The target is a portion of a leucine-rich repeat receptor-like serine/threonine-protein kinase from the Pentapetalae, a group of flowering plants. The site is mostly helical, with adjoining loops, and mixes hydrophobic and acidic side chains. The binder is a 121-residue nanobody, numbered sequentially rather than by an antibody scheme. Binding has not been measured, and every structure and outcome here is a computed prediction.

Target sequence: MAEYGMGKHASPQGDVYSFGVLLLEMVTGKRPTDVLFREGSSLHEWVKSRYPKKLGPIVEEAMVRYAPRDLVPYDRKIWTDVIIELIELGLICTQHNPSTRPTMLDVAHEISLLKQYLCTPSTLLIEQSSTN

Starting binder: EVQLVESGGGLVQPGGSLRLSCAASGRRFWRMDIGWFRQAPGKGRELVASIDSIGFEMYYPDSVEGRFTISRDNAKRMVYLQMNSLRAEDTAVYYCAALNVLLRLRPEVYWGQGTQVTVSS

In silico complex, binder last:
């Protein structure tokens, strides 16, 4: 019997969910047990209710906590893009139906892409936003 | 980078049911919005179902509302279209499509090769 998969370690779906909660905590600065959520709402639902059009305050607070100061507009956009991608990843990882969640391997690859994006922001794709 | 292969098409009588499958390859399938399109001879491609990558919203045009159901299984990299109460006007080639929409990337649409659905006596 493969004891690795029998619950001595968190299940792959449980690992993904827990990671998603951590992401949402980090980006929003709120804990799942925050008094705001005691009346039946959750951090997931609180973020989801603001997605995608009302993320501004969440993103700005995360920028204050994590981003370098005095970023030029190009670098500031890269940081806000990454924060938005982390919010989306957190929402996907905490979806109620486990079958809609990515695997932890998928999550690791996505984090690696976002890290690369943040560290080498001179990708050619940025030129495509010069005209809306 | 993403490859999509449809299956499950065939001949079915009016009022019948058919389930289409779309097998996907590629690391970021789970992050893409997915749609089913159809194209009857001499017509353009028409969206018949879509499902968001976050799994929150599904869309159906009036022509298929209540008869078609899209679903996805990201772990298996599969998308399904359940088609019930089929009509002659549903006859078309059906395509699975994936839309890659990253905030920093330009939109890219990946298409499968299509599967034929024929509704006739």
């Amino acid at each position: 019997m493969a004891e690795y998969g029998m619950g001595k370690h968190a299940s792959p779906q449980g690992d993904v969910y827990s990671f998603g909660v951590l992401l949402l905590e980090m980006v929003t600065g709120k804990r799942p047990t925050d008094v705001l959520f005691r009346e039946g709402s959750s951090l997931h639902e609180w973020v989801k209710s603001r997605y995608p059009k009302k993320l501004g305050p969440i993103v700005e607070e995360a920028m204050v906590r994590y981003a370098p100061r005095d970023l030029v507009p190009y670098d500031r956009k890269i940081w806000t893009d990454v924060i938005i991608e982390l919010i989306e990843l957190g929402l996907i990882c905490t979806q109620h139906n486990p079958s809609t969640r990515p695997t932890m391997l998928d999550v690791a690859h996505e984090i690696s892409l976002l890290k690369q994006y943040l560290c080498t922001p001179s990708t050619l794709l940025i030129e495509q936003s010069s005209t809306n | 980078e993403v490859q999509l292969v449809e299956s499950g098409g065939g001949l079915v009588q009016p009022g019948g049911s058919l389930r289409l499958s779309c097998a996907a390859s590629g690391r970021r399938f789970w992050r893409m919005d997915i749609g089913w399109f159809r194209q009857a001879p001499g017509k353009g491609r028409e969206l018949v179902a879509s499902i968001d990558s976050i799994g929150f919203e599904m869309y159906y045009p009036d022509s298929v509302e209540g008869r078609f159901t899209i679903s996805r299984d990201n772990a298996k990299r599969m998308v399904y279209l359940q088609m019930n109460s089929l009509r002659a006007e549903d006859t078309a080639v059906y395509y699975c499509a994936a839309l890659n929409v990253l905030l920093r990337l330009r939109p890219e649409v990946y298409w499968g090769q299509g599967t034929q659905v024929t509704v006739s006596s």

In the starting model, the binder's CDR1 meets target L89, I92 and nearby acids, CDR2 lies against Y51, I92 and Q95, and CDR3 reaches D81 and E85. Each variant is built from and compared with the incumbent, the best design so far.

## L103F/R106I

L103F/R106I, in CDR3, brings no predicted change from the incumbent. Binder L103 touches target D81 and hydrogen-bonds to E85 through its backbone, whereas phenylalanine lies against L114 and Y117, apparently an even trade. Binder position 106 makes no lasting contact in either form.

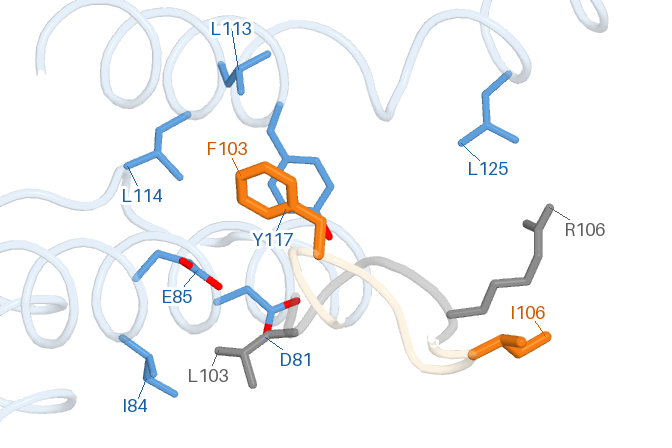
L103F/R106I near target D81, E85, L114 and Y117, with old side chains gray, new ones orange and target residues blue, as in all close-ups. Throughout, dashed lines are the polar contacts of just the one model drawn; the text counts only contacts that most of the models share.

## R27K/I54V

The R27K/I54V variant shows neither gain nor loss in predicted binding. In CDR1, lysine gives up the arginine's hydrogen bond to target H109. In CDR2, valine keeps the isoleucine's contacts with target Y51, E88 and I92 and adds L91, though the backbone bond to Q95 lapses. A smaller branched hydrocarbon seems adequate here.

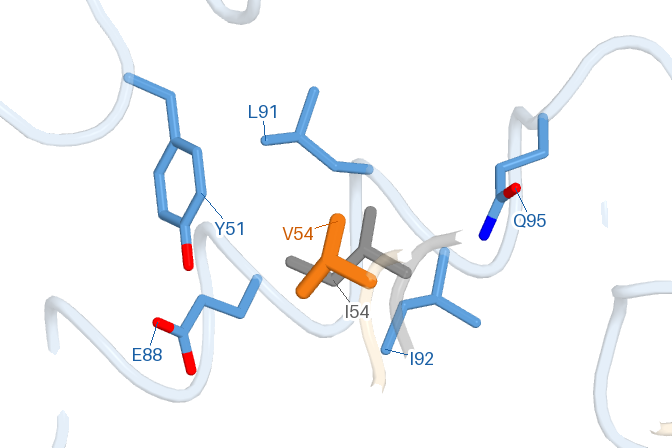
I54V beside target Y51, E88, L91, I92 and Q95.

## R31P/L105Y

Introduced into this binder, R31P/L105Y is a major predicted setback, leaving no reliable pose. Binder R31, in CDR1, forms salt bridges with target E85 and E88, while binder L105, in CDR3, has no stable contact. Proline removes the charge and constrains the backbone, a plausible cause, although the tyrosine may contribute.

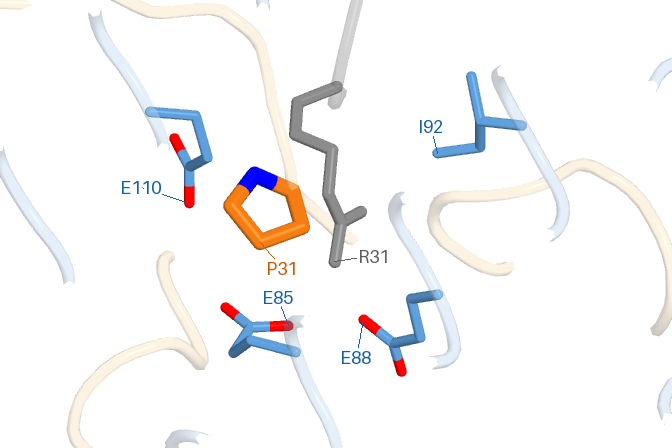
R31P with target E85, E88, I92 and E110.

## I54Q/R106H

Versus the incumbent, I54Q/R106H is predicted to be a much weaker binder, and it cannot be placed confidently. Glutamine would bring a polar amide to the largely hydrophobic patch at target Y51 and I92. Since binder R106 has no steady partner, position 54 is the likelier culprit.

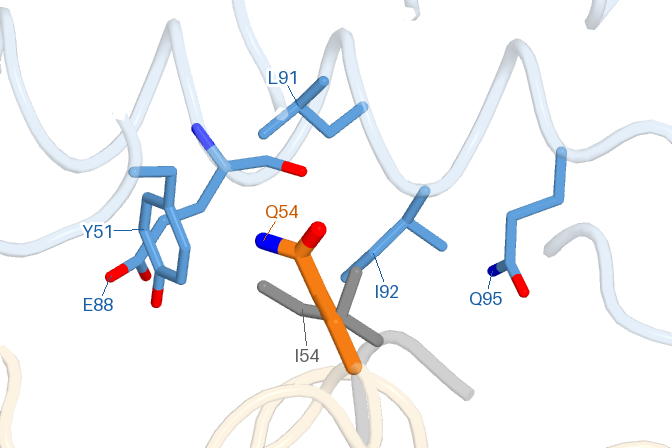
I54Q with target Y51, E88, L91 and I92.

## R27S/I54V

Predicted binding under R27S/I54V is preserved. Serine loses contact with target H109, while valine again sits against Y51, E88, L91 and I92. The binder's arginine at 27 appears dispensable, at least alongside this valine. The starting design remains the incumbent.

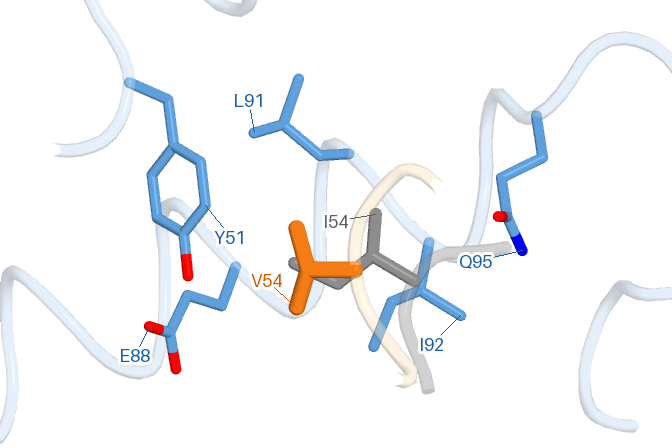
I54V among target Y51, E88, L91, I92 and Q95.

## S53A/F56L

S53A/F56L, in CDR2, is predicted to improve binding and becomes the incumbent. Binder S53 only grazes target I92, whereas A53 hydrogen-bonds to Q95 through its backbone. Leucine at 56 exchanges the phenylalanine's contacts with target K48, L91 and Q95 for one with T100. Binder I54 gains target L91, although R31 loses its bridge to E85. The smaller side chains may let the loop settle differently, but their effects cannot be separated.

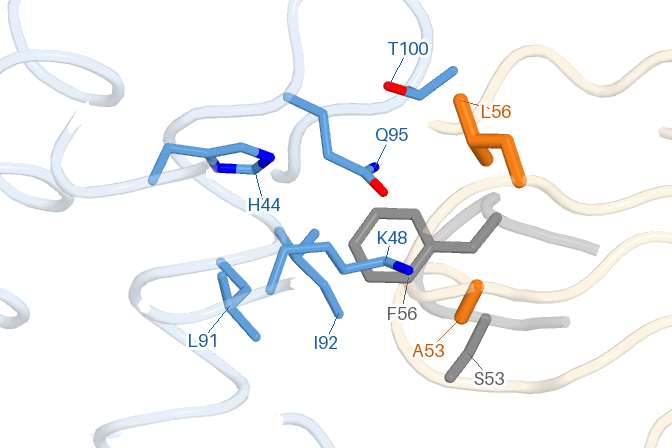
S53A/F56L near target K48, L91, I92, Q95 and T100.

## I54V/G55T

I54V/G55T is a predicted improvement on the incumbent, and both swaps are carried forward. Valine retains target Y51, E88, L91 and I92 and adds a backbone hydrogen bond to Q95. Threonine replaces the glycine's bond to Q95 with a backbone bond to target K48 and rests against Y51. The added side chain may explain the gain, since earlier I54V variants are neutral, but those have a different CDR2.

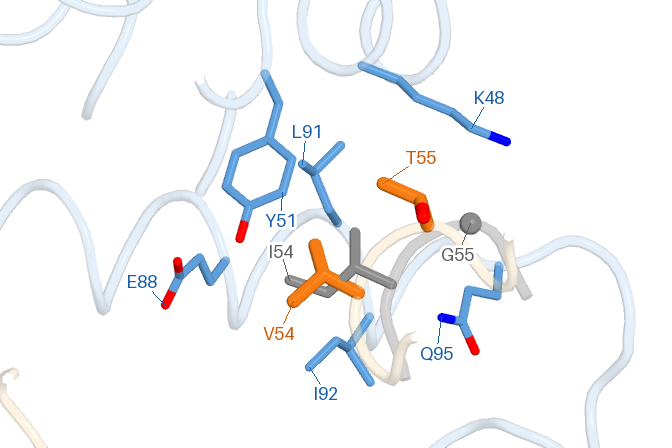
I54V/G55T with target K48, Y51, L91, I92 and Q95.

## V54S/R106N

The V54S/R106N variant is predicted to bind worse and is dropped. Serine keeps target Y51, E88 and the backbone bond to Q95 but loses L91 and I92, while binder position 106 still has no steady partner. The cost probably lies in leaving those hydrophobic side chains uncovered.

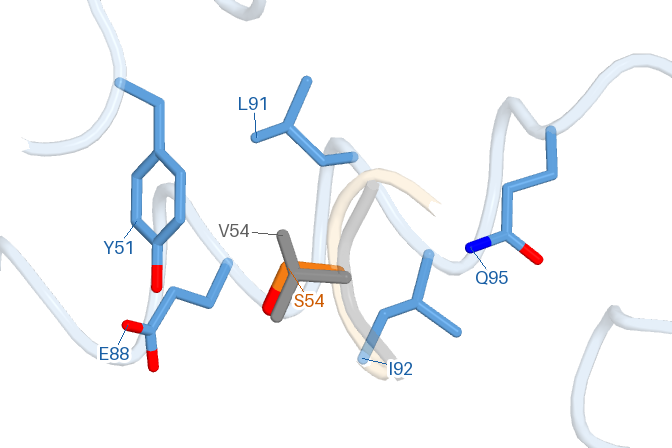
V54S beside target Y51, E88, L91 and I92.

## R28K/A53N

R28K/A53N is a large setback for predicted binding. In CDR1, lysine fails to keep the arginine's salt bridge to target E110. Asparagine preserves the backbone bond to target Q95 but adds polar bulk near I92. Binder L103 also loses its hold on target E85, L114 and Y117, where it now rests in the incumbent. Crowding at 53 may shift the binder, though neither swap is tested alone.

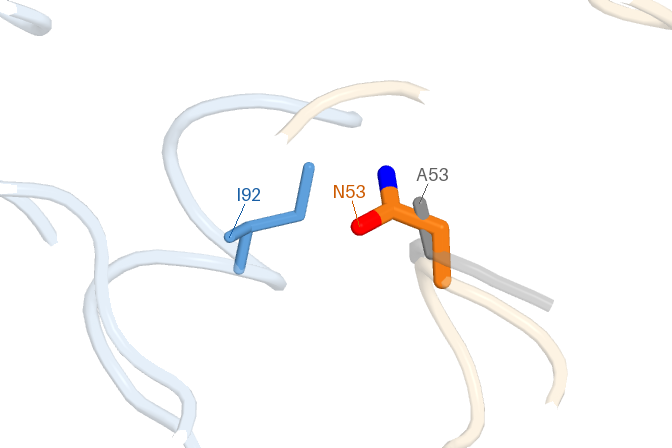
A53N next to target I92.

## V54Q/R106Q

Against the incumbent, V54Q/R106Q is expected to be far weaker, with no dependable pose. Binder R106 again has no steady contact to lose, whereas V54 covers target Y51, L91 and I92. This repeats the earlier glutamine result and strengthens the inference that the patch disfavors polar side chains.

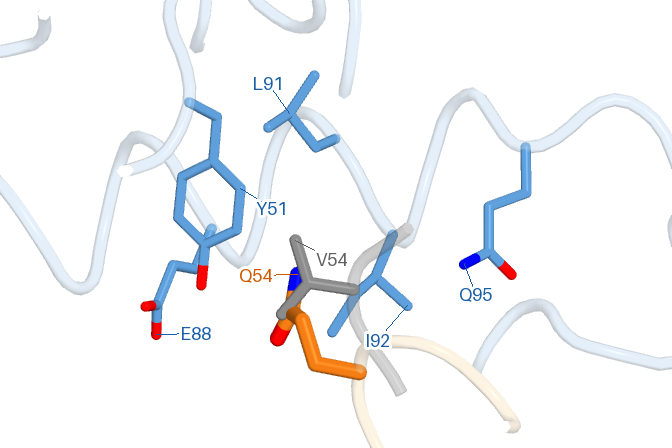
V54Q with target Y51, E88, L91 and I92.

## W30F/L103F

Modelled binding under W30F/L103F is improved, making this the incumbent. In CDR1, phenylalanine occupies the tryptophan's pocket among target L89, I92, P102, D106 and E110. Binder F103 keeps the leucine's contacts with target E85, L114 and Y117, without its backbone bond. Nearby, binder R28 gains target L113, and R31 settles against I92 and E110, while binder L105 leaves Y117. A smaller ring at 30 may let CDR1 sit closer, but the credit belongs to the pair.

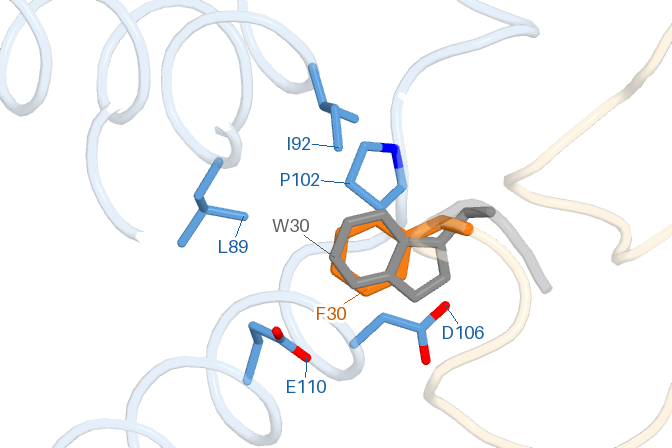
W30F among target L89, I92, P102, D106 and E110.

## F30Y/L102Y

F30Y/L102Y is expected to impair binding severely. Y30 stays in the pocket and hydrogen-bonds to target E110. In CDR3, binder L102 only brushes target E85 and E110, whereas tyrosine reaches L113. Binder R28 and R31 lose their newly gained packing, suggesting that the hydroxyl at 30 or the bulk at 102 displaces them. A new hydrogen bond need not mean a better interface.

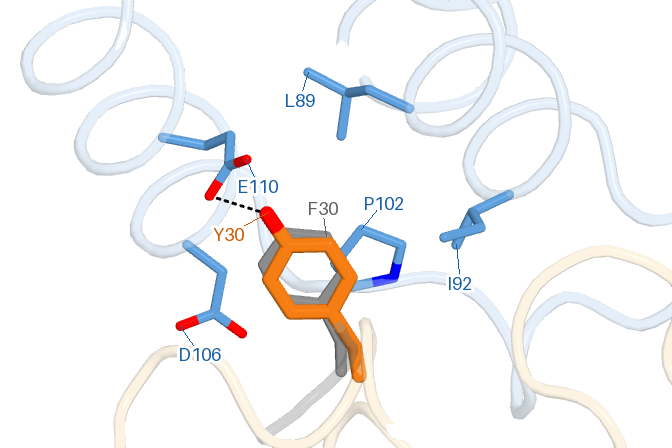
F30Y with target L89, I92, P102, D106 and E110.

## R31K/L105H

R31K/L105H leaves predicted binding level with the incumbent. Binder R31 now bridges target E85, E88 and E110; lysine keeps the bridges to E85 and E88 but loses that to E110, along with the I92 contact. Histidine, unlike the leucine it replaces, hydrogen-bonds to target K77 and Y117. Either lysine suffices or the new bonds compensate.

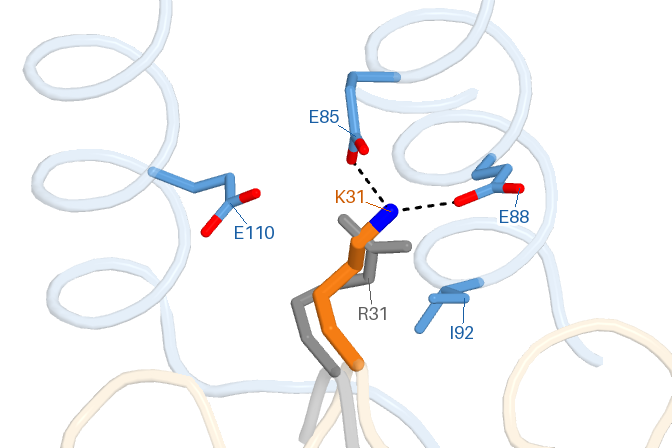
R31K with target E85, E88, I92 and E110.

## F30E/N100I

The F30E/N100I variant is predicted to bind far worse and finds no convincing pose. Glutamate would put a negative charge in a hydrophobic pocket bordered by target D106 and E110, so both burial and repulsion probably count against it. Binder N100, in CDR3, has no steady target contact, though its replacement could disturb the loop.

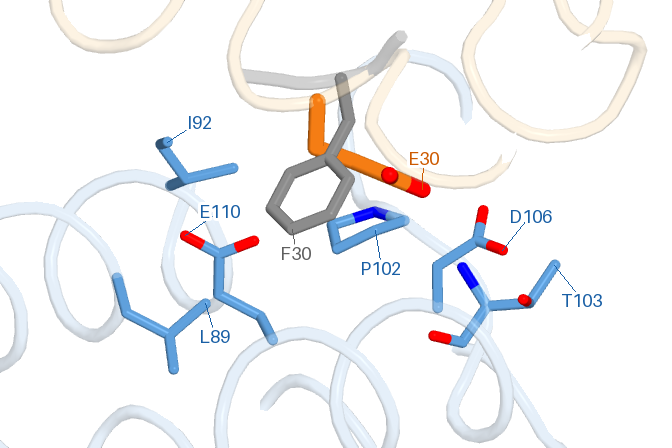
F30E, laid onto the earlier design's pose, near target L89, I92, D106 and E110.

## R28S/L105H

In this binder, R28S/L105H is a neutral change for predicted binding. Serine gives up the bridge to target E110 and only skims L113, and histidine this time finds no lasting partner. Binder R104 gains contacts with target E85 and L113, perhaps compensating. The bridge from position 28 thus seems expendable, which points toward A53N in the earlier R28K/A53N loss.

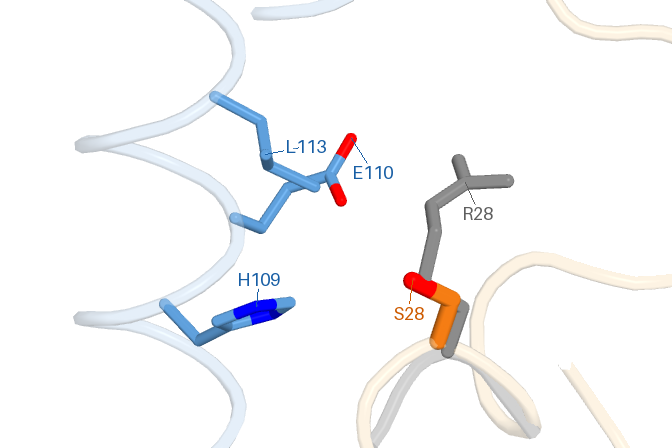
R28S near target H109, E110 and L113.

## F30V/L105G

Compared with the incumbent, F30V/L105G is modelled as the weaker binder. Valine still touches target P102 and D106 but loses L89, I92 and E110, while binder position 105 has no stable contact before or after. Hydrophobicity alone seems insufficient at 30, where the side chain must also fill the pocket.

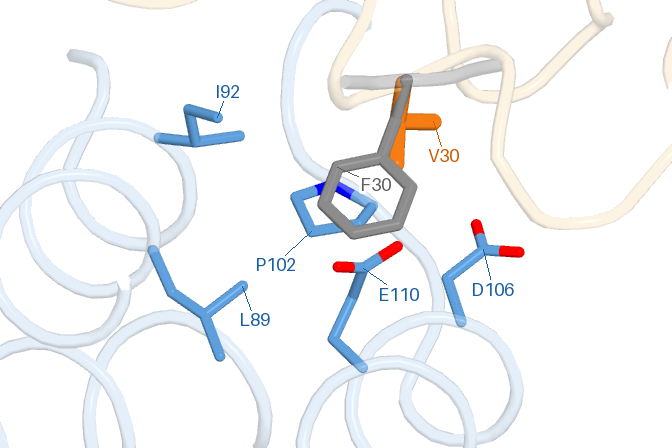
F30V among target L89, I92, P102, D106 and E110.

## R31K/L105G

Binding under R31K/L105G is predicted to hold steady. Lysine again bridges target E85 and E88, now without help from position 105, although binder F103 gains target L113. Positive charge therefore seems to be the main requirement at 31. Glycine's apparent harmlessness also implicates valine in the preceding loss.

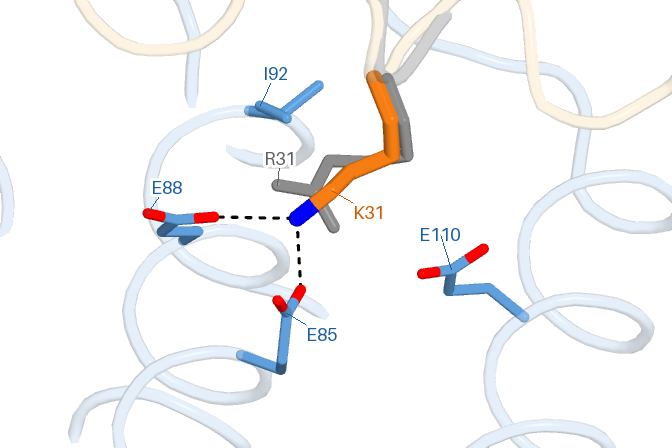
R31K beside target E85, E88, I92 and E110.

## V54N/T55A

V54N/T55A is predicted to weaken binding greatly. Asparagine hydrogen-bonds to target Y51 and E88 but gives up L91, I92 and the backbone bond to Q95, while alanine loses the threonine's contact with Y51. Both swaps may contribute, and polar bonds appear a poor substitute for hydrophobic contact here.

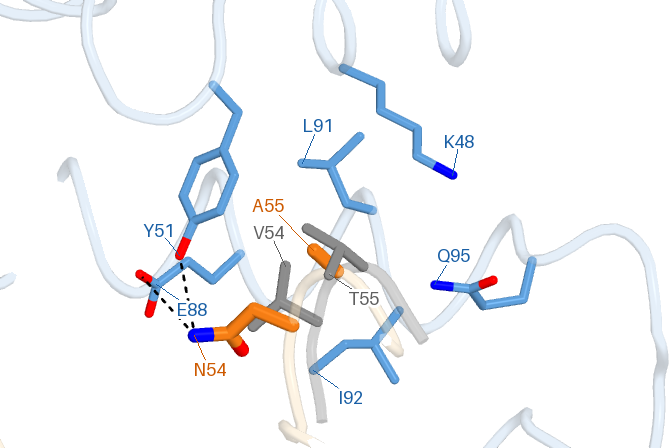
V54N/T55A with target Y51, E88, L91, I92 and Q95.

## The resulting design

The best design carries W30F/S53A/I54V/G55T/F56L/L103F. It has a confidently modelled interface and is predicted to bind far better than the start.

Final binder: EVQLVESGGGLVQPGGSLRLSCAASGRRFFRMDIGWFRQAPGKGRELVASIDAVTLEMYYPDSVEGRFTISRDNAKRMVYLQMNSLRAEDTAVYYCAALNVLFRLRPEVYWGQGTQVTVSS

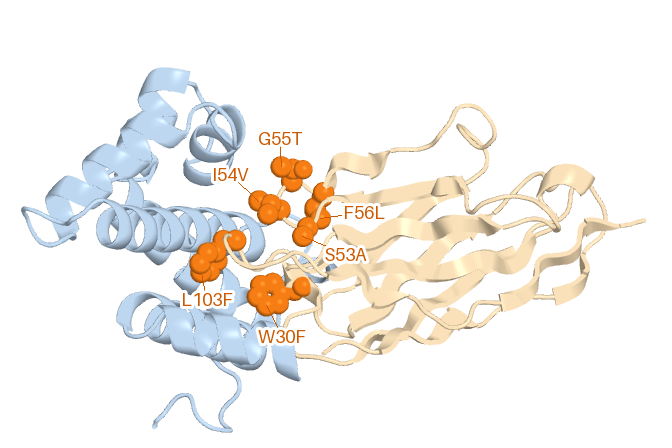
The final complex, with the target pale blue, the binder pale orange and side chains that differ from the start as orange spheres.

## What the target asks of a binder

The predictions favor hydrophobic anchors at binder positions 30 and 54. Position 30 suits an aromatic ring against target L89, I92 and P102, with phenylalanine in the best design. Position 54 suits valine or isoleucine against target Y51, L91 and I92. Between them, binder position 31 favors arginine or lysine facing target E85 and E88.

Around these, the favored binder has a small A53, T55 against target Y51, L56 against Q95 and T100, and F103 against L114 and Y117. Its framework N74 bonds to the target backbone at S99 and T100, and R77 bridges target D106, though neither is varied. Binder positions 27, 28 and 105 tolerate some substitution.

Because swaps come in pairs, individual penalties remain inferences. The predictions argue most consistently against polar residues at binder position 54 and small or acidic ones at 30, and more tentatively against proline at 31, asparagine at 53 and tyrosines at 30 and 102 together.